A methionine sits on the face of a helix in a NIPSNAP family protein from Rhodobacterales, with a leucine and an alanine nearby and charged side chains around them. This surface is the target for an antibody Fv. Every structure and binding outcome here comes from prediction rather than measurement.

Target: MLTCIIQYQIAHHKRAQFQTYARMWGEAIPRNGAELRGYFAPHEGSATLGYGIYDIPSLAEYEAYRARLAQDPLARAAFDLARDEQLLIREDRTFLHRIDRA

Starting design: VH: EVQLVESGAEVKKPGASVKVSCKASGYNSTRIFIHWVRQAPGQRLEWMGWILLFVDFAKYSQKFQDRVTITRDTSASTAYMELSSLRSEDTAIYYCAREDYIRDPKKKKYISKGLEYWGQGTLVTVSS VL: QSALTQPASVSGSPGQSITISCTGTSSDVESYGNFSWFQQHPGKAPKLMLYDTKKRPSGVSSRFSGSKSGNTASLTISGLQAEDEADYYCSSDNSTQYGVFGGGTKLTVL

Modelled complex:
């Protein structure tokens, strides 16, 4: 089981658009087979740092998941929102193993 | 039973605007696309744009993006299409259509059912 | 012209099978690979006959079938009946992003 952490640098004054984007992914990620942990927007500290976090069994399953997303109009709509609004300055994706508590 | 009911026919003069409503009833999931498609007399179907009912996001055809605005009222399950700066060429039947999704349990994903549900059409006549 | 090309007309006799083609000339057909087909009788709204290239909605006769090869989707109507006389439109499943309909095909049943 891998955890994917997406770190977003959100463009200034685009918090409302990021909330819309996160709500789209809140539907699209689980319906294409990944386990959504959540989307997180800036609250205090950084004004532009956001996160999306989900679990997926393996990188092989991640590749299959990406293929399913390519056929999902809601995922397409989310990509269009990000492009149309110039929402994201940067998006960094990291795949991690969870370290279990003893 | 899903139904799409559009507002009544309109007669407009060139330069005016028209706003057509499309109320969805029956299966009232807000996780749907409402499309607007027009058809001038004897002409092909022409896509104008869509809106998501559950978030504030719409997309428009390049042809219409300067004159069309598509909006929603999620609490009323209603989409609206407003076309401004009307010309005689805008005389057409304006349809709304609903795109739904169905779960494919074998593939653990949703697939589009296409535009299964259509409104009855709203005739807009622009006379000079 | 649209990115989806259909013949302007086709004809057949009752009981025959006919095929209407829909050919994409752009990469958005390849990107999604799925097609929808609509039947439209005069004065009526379009009716969805096939989605996801070959799936029929509830209430659509099994005489209507679909296939795809490369950039070309096909609608086949077997056992033609007089009521099948209508206009037929294809669209791509990615039409929610681009909104592409074919030019339509008039089917005449002789």
């Amino acid at each position: 089981m891998l955890t994917c952490i997406i770190q977003y640098q959100i463009a200034h004054h685009k918090r409302a658009q990021f909330q819309t984007y996160a709500r789209m992914w809140g539907e699209a990620i689980p319906r294409n087979g990944a386990e959504l942990r959540g989307y997180f927007a800036p609250h205090e500290g950084s004004a532009t740092l956001g996160y999306g976090i989900y679990d997926i069994p393996s990188l092989a399953e991640y590749e299959a998941y990406r293929a399913r997303l390519a056929q999902d109009p809601l995922a397409r709509a989310a990509f269009d929102l990000a492009r149309d609004e110039q929402l994201l300055i940067r998006e960094d994706r990291t795949f991690l193993h969870r370290i279990d508590r003893a | 039973e899903v139904q799409l009911v559009e507002s009544g026919a309109e007669v407009k003069k060139p330069g005016a605007s028209v706003k057509v409503s499309c109320k969805a009833s029956g299966y009232n999931s807000t996780r749907i696309f409402i499309h607007w498609v027009r058809q001038a007399p004897g002409q092909r179907l022409e896509w104008m744009g869509w809106i998501l009912l559950f978030v504030d996001f719409a997309k428009y055809s390049q042809k219409f993006q300067d004159r069309v605005t598509i909006t929603r009222d999620t609490s009323a399950s209603t989409a609206y299409m407003e076309l401004s700066s009307l010309r005689s060429e805008d005389t057409a039947i304006y349809y709304c259509a609903r795109e739904d999704y169905i779960r494919d349990p074998k593939k653990k994903k949703y697939i589009s059912k296409g535009l299964e549900y259509w409104g009855q059409g709203t005739l807009v006549t622009v006379s000079s | 012209q649209s990115a989806l090309t259909q013949p302007a007309s086709v004809s057949g006799s009752p009981g025959q099978s006919i095929t209407i083609s829909c050919t994409g000339t752009s990469s958005d057909v390849e990107s999604y690979g799925n097609f929808s087909w609509f039947q439209q009788h005069p004065g009526k709204a379009p009716k969805l006959m096939l989605y996801d290239t070959k799936k029929r909605p509830s209430g659509v006769s099994s005489r209507f079938s679909g296939s795809k090869s490369g950039n070309t989707a096909s609608l086949t109507i077997s056992g033609l009946q007089a009521e099948d006389e209508a206009d037929y439109y294809c669209s791509s499943d990615n039409s929610t992003q681009y909104g592409v309909f074919g030019g339509g095909t008039k089917l005449t049943v002789l």

Numbering runs sequentially along each chain. Binder residues are marked VH or VL, and unmarked residues belong to the target. At the start, CDR-H2 covers the methionine, M24, while CDR-H1 meets E27, CDR-H3 reaches R31 and P73, and CDR-L3 lies beside R76. Each variant is made from, and compared with, the working design, the best so far.

The first variant is VH F57→D, in CDR-H2, where the phenylalanine rests against M24, A77, D80 and L81. The change is predicted to hurt binding. No reliable pose emerges, but a carboxylate would plausibly be unwelcome among nonpolar side chains and beside the acidic D80.

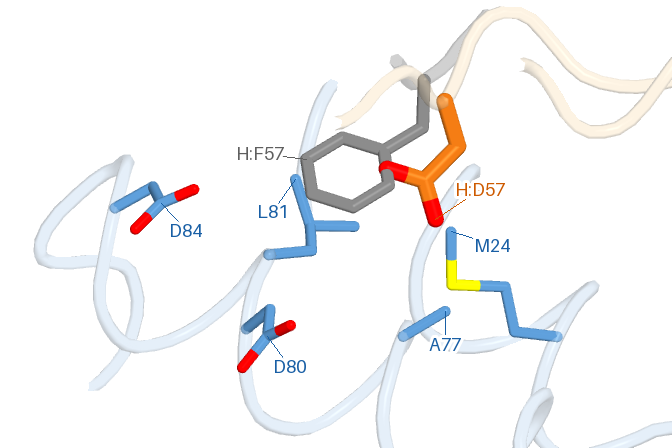
VH F57→D, overlaid on the earlier pose near M24, A77, D80 and L81, with the old side chain gray, the new one orange and target residues blue. Throughout, dashed lines are the polar contacts of just the one model drawn; only those that persist from model to model count as bonds in the text.

VH F57→L replaces the same ring with a smaller hydrophobic group. For this variant, the modelled interface binds worse. The pose is again uncertain, though the outcome suggests that hydrophobicity alone is insufficient here.

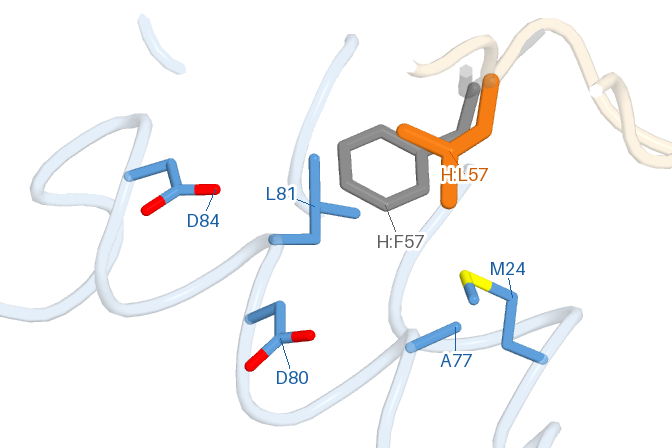
VH F57→L with target residues M24, A77, D80 and L81.

Next comes VH D56→S + VH Y101→K + VL Y98→W. VH Y101 lies against R31 and P73, while VH D56 grazes T20 and VL Y98 grazes R76. Per the model, the combination probably lowers affinity. Lysine near R31 could be repelled, but without a dependable pose or separate variants, no single change can be blamed.

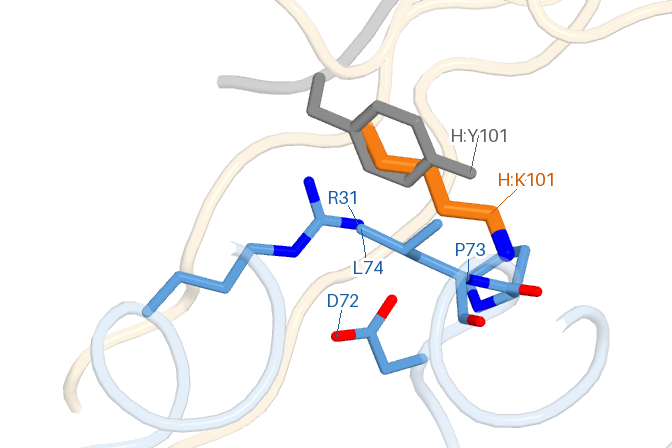
VH Y101→K, overlaid on the earlier pose beside R31, D72, P73 and L74.

The change VL N94→T alters a CDR-L3 residue with no stable target contact. The predicted hold becomes much tighter, and this is the new working design. The threonine's backbone hydrogen-bonds to R76, and VL Y98 now settles against D80. Since the bond uses the backbone, the β-branched side chain may act by shaping the loop.

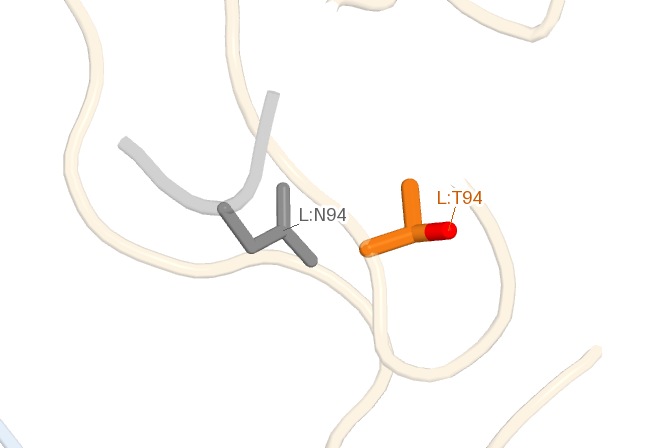
VL N94→T, with the old binder overlaid on the new pose and no target residue close enough to draw.

VH F57→L returns on this background, again removing the ring from M24, A77, D80 and L81. The change is predicted to hurt binding badly. No trustworthy pose results, so the altered CDR-L3 apparently cannot compensate for losing the phenylalanine.

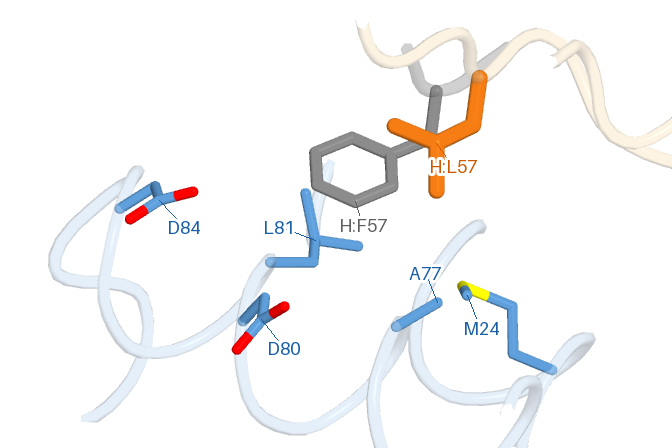
VH F57→L beside M24, A77, D80 and L81.

VL Q97→N shortens a CDR-L3 side chain that by now only brushes R76. For this variant, the computed interface binds far worse. Asparagine brushes R76 too, but neighboring VL Y98 loses a hydrogen bond to that arginine. Any effect seems indirect, and the contacts do little to explain its size.

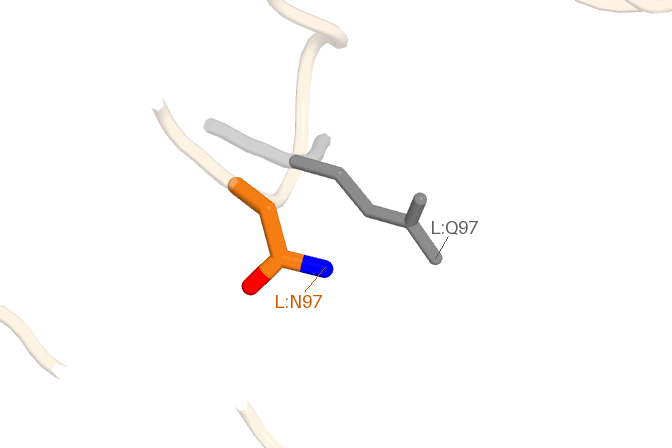
VL Q97→N, with no target residue near enough to show.

VL Y98→H changes a tyrosine that lies against R76 and D80 and hydrogen-bonds to both. Per the model, this probably lowers affinity. Histidine keeps the contact with R76 and the bond to D80, but loses the bond to R76 and the packing against D80. VL D93 gains a salt bridge to R76, while VH Y101 slips off R31. The longer tyrosine may span the charged pair better.

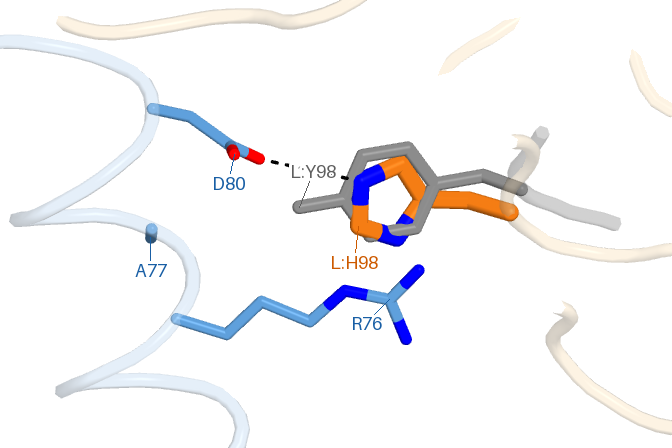
VL Y98→H with R76, A77 and D80.

In CDR-H1, VH R31→K exchanges an arginine that leans on E27 and forms a salt bridge with it. The predicted hold is tighter, and the lysine joins the working design. It makes the same contacts, so a positive charge evidently suits E27, but the contacts do not reveal why lysine is preferred.

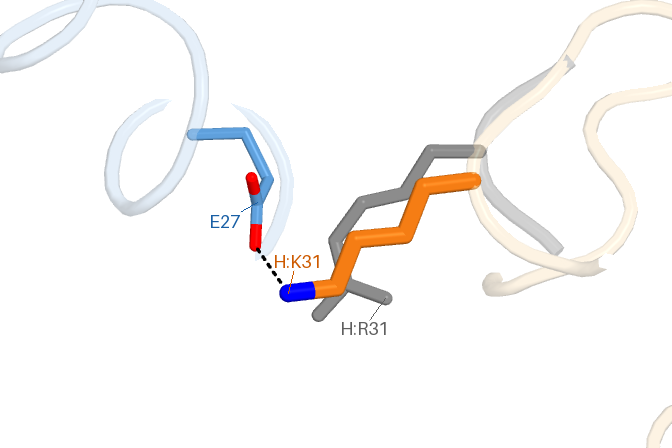
VH R31→K beside the target's E27.

The next variant is VH K109→Y + VL S95→D. The CDR-H3 lysine currently rests against R68, and the CDR-L3 serine skims R76. The pair is predicted to help binding greatly, and both are carried forward. The tyrosine lies against N32 and R68, and the aspartate's backbone bonds to R76. VH K31 gains a backbone hydrogen bond with the target's R31, while VH Y101 reaches D72 and bonds to the L74 backbone. An aromatic ring plausibly suits R68 better than another positive charge, though the two changes share the credit.

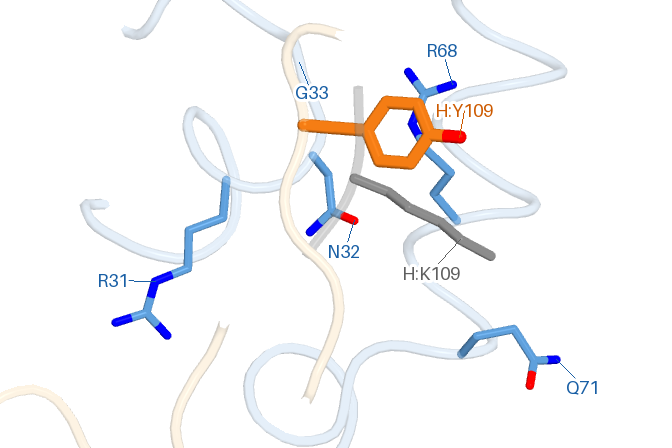
VH K109→Y with R31, N32, G33, R68 and Q71.

VH S112→R + VL T96→K alters a CDR-H3 serine touching P73 and a CDR-L3 threonine at the fringe of R76. For this variant, the modelled interface binds much worse. The arginine still touches P73, but the lysine finds no lasting partner. VH K59 switches its salt bridge from D84 to D80, VH F57 leaves D80, and VH F33 leaves A77. Added positive charge near the target's arginines may displace the binder.

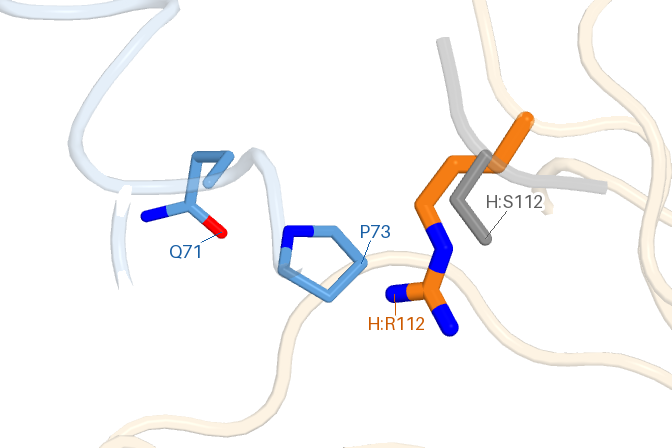
VH S112→R near Q71 and P73.

In VH V55→L + VL D93→G + VL T94→S, the CDR-H2 valine starts against T20, R23 and M24. VL D93 has only a glancing contact with R76, and VL T94 bonds to it through the backbone. Per the model, the set probably lowers affinity sharply. Leucine retains only M24, glycine makes no stable contact, and serine keeps the backbone bond. VH F33 also loses P73 and L74. A poorer fit in CDR-H2, a more flexible CDR-L3, or both could be responsible.

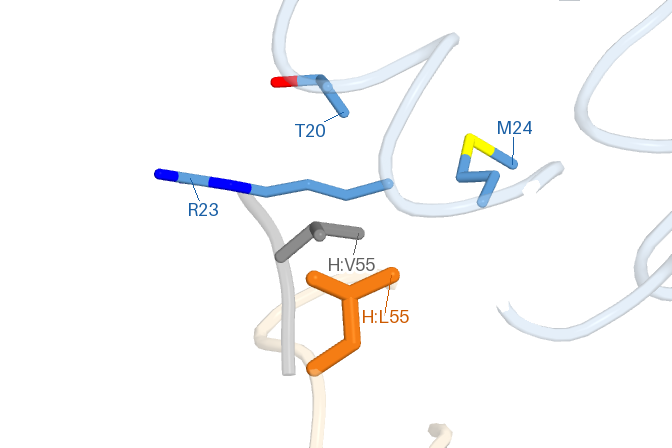
VH V55→L with T20, R23 and M24.

VH F57→K puts a positive charge where the ring meets M24, A77, D80 and L81. The predicted hold is looser. Lysine touches L81 and forms a salt bridge with D84, but gives up M24, A77 and D80, and VH L52 also loses M24. The new ion pair apparently cannot repay the lost packing.

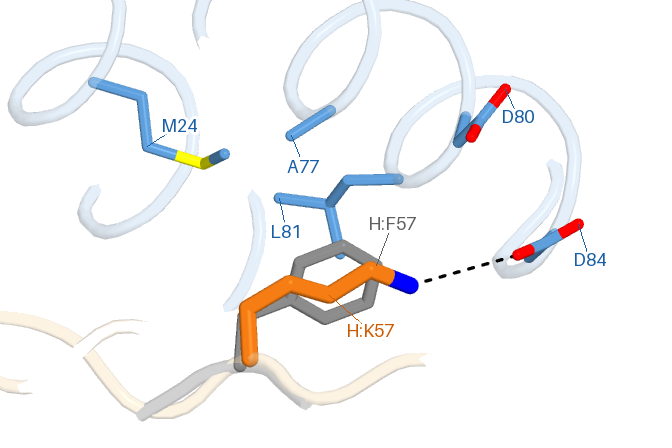
VH F57→K among M24, A77, D80, L81 and D84.

VL Q97→N is now tried on the current working design, where the glutamine still only brushes R76. The change is predicted to be about neutral for binding and is not kept. Asparagine makes the same marginal contact, and VH V55 loses M24. Set beside the earlier result, this suggests that the position's effect depends on the surrounding residues.

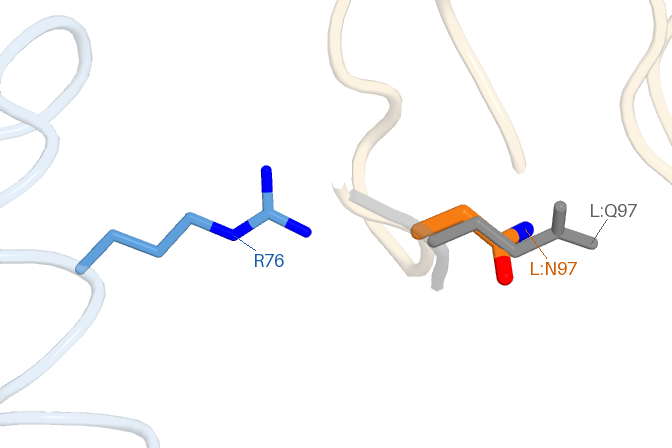
VL Q97→N beside R76.

VH R103→Y + VH S112→Y + VL D95→S alters a CDR-H3 arginine with no settled contact, the serine against P73, and the aspartate whose backbone bonds to R76. For this variant, the computed interface binds better, and it becomes the working design. VH Y112 rests on P73, VH Y103 finds no steady partner, and the restored VL S95 only skims R76. VH Y101 gains a hydrogen bond to R31 but loses P73 and the L74 backbone, and VH E99 leaves P73. Aromatic rings often pack well against proline, and removing an arginine may suit this partly basic surface, but neither explanation is isolated.

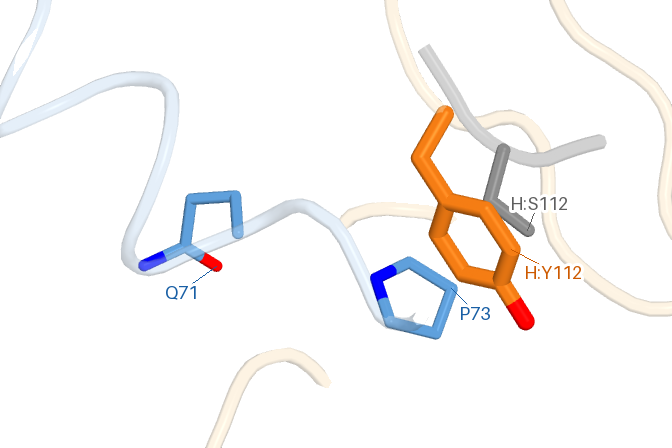
VH S112→Y with Q71 and P73.

VH Y101→K + VH Y112→K replaces one tyrosine that contacts and hydrogen-bonds to R31 and D72, and another that covers P73. Per the model, the pair probably lowers affinity greatly. VH K101 sits close to the like-charged R31, and VH K112 has no stable contact. VH F33 also loses A77, and VH F57 loses D80. Repulsion and lost aromatic packing are both likely contributors.

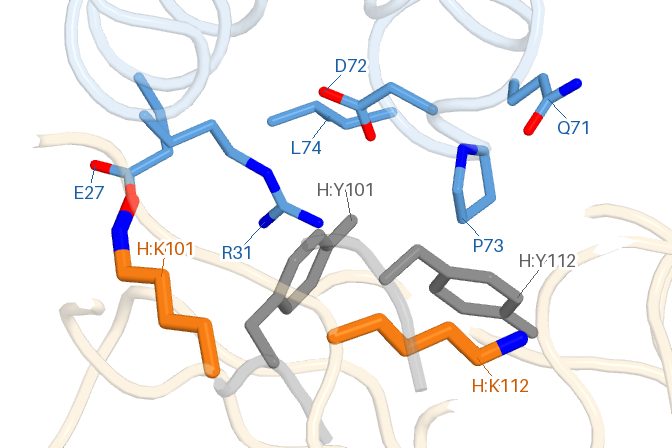
VH Y101→K + VH Y112→K near R31, D72, P73 and L74.

VH F57→I places a branched aliphatic group where the ring contacts M24, A77, D80 and L81. The predicted hold is looser. Isoleucine touches T20 and L81 but misses M24, A77 and D80. As with the other replacements, it seems unable to match the breadth of the phenyl ring.

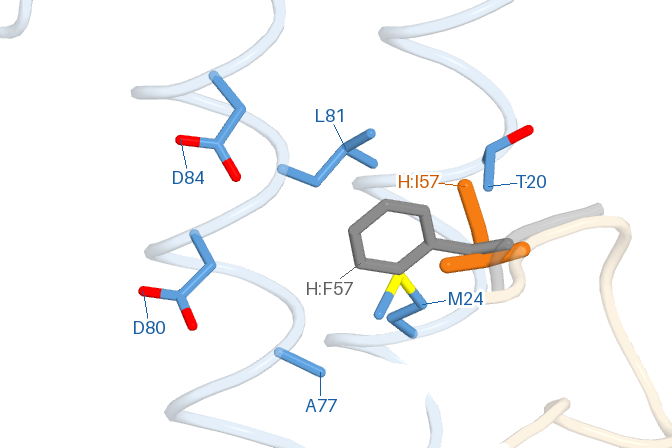
VH F57→I with T20, M24, A77, D80 and L81.

The best design overall therefore carries VH R31→K + VH R103→Y + VH K109→Y + VH S112→Y + VL N94→T. It is predicted to bind far better than the starting design, with a confidently modelled interface.

Final design: VH: EVQLVESGAEVKKPGASVKVSCKASGYNSTKIFIHWVRQAPGQRLEWMGWILLFVDFAKYSQKFQDRVTITRDTSASTAYMELSSLRSEDTAIYYCAREDYIYDPKKKYYIYKGLEYWGQGTLVTVSS VL: QSALTQPASVSGSPGQSITISCTGTSSDVESYGNFSWFQQHPGKAPKLMLYDTKKRPSGVSSRFSGSKSGNTASLTISGLQAEDEADYYCSSDTSTQYGVFGGGTKLTVL

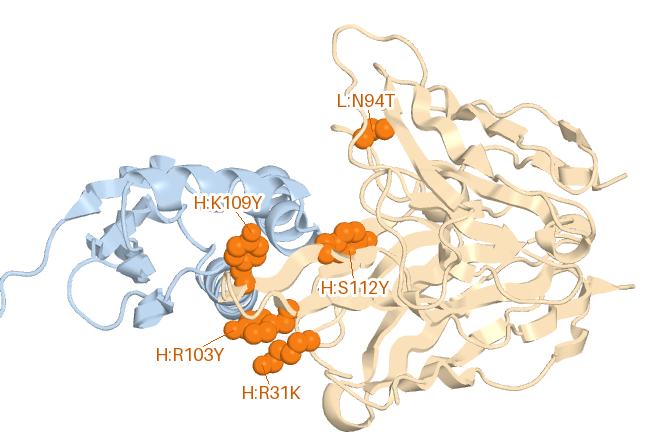
The final complex, with the target pale blue, the binder pale orange and side chains that differ from the start as orange spheres.

The predictions favor a binder that covers M24, L74, A77 and L81 with nonpolar side chains. Phenylalanine at VH 57 has the clearest support, since smaller aliphatic and charged replacements all fare worse. VH F33, W50, L52, F54 and V55 complete this cover, although none is tested alone. At the edges, lysine at VH 31 pairs with E27, and VH K59 pairs with D84.

Around R31, R68, P73 and R76, the predictions favor tyrosines, which offer both a flat ring and a hydroxyl. VH Y101, Y109, Y110 and Y112 and VL Y98 fill that role, while threonine at VL 94 supports a backbone bond to R76. They disfavor trading the VH 57 ring for a salt bridge and shortening VL 98 to histidine. On the evidence of combined changes, they also disfavor new positive charges at VH 101, VH 112 or VL 96.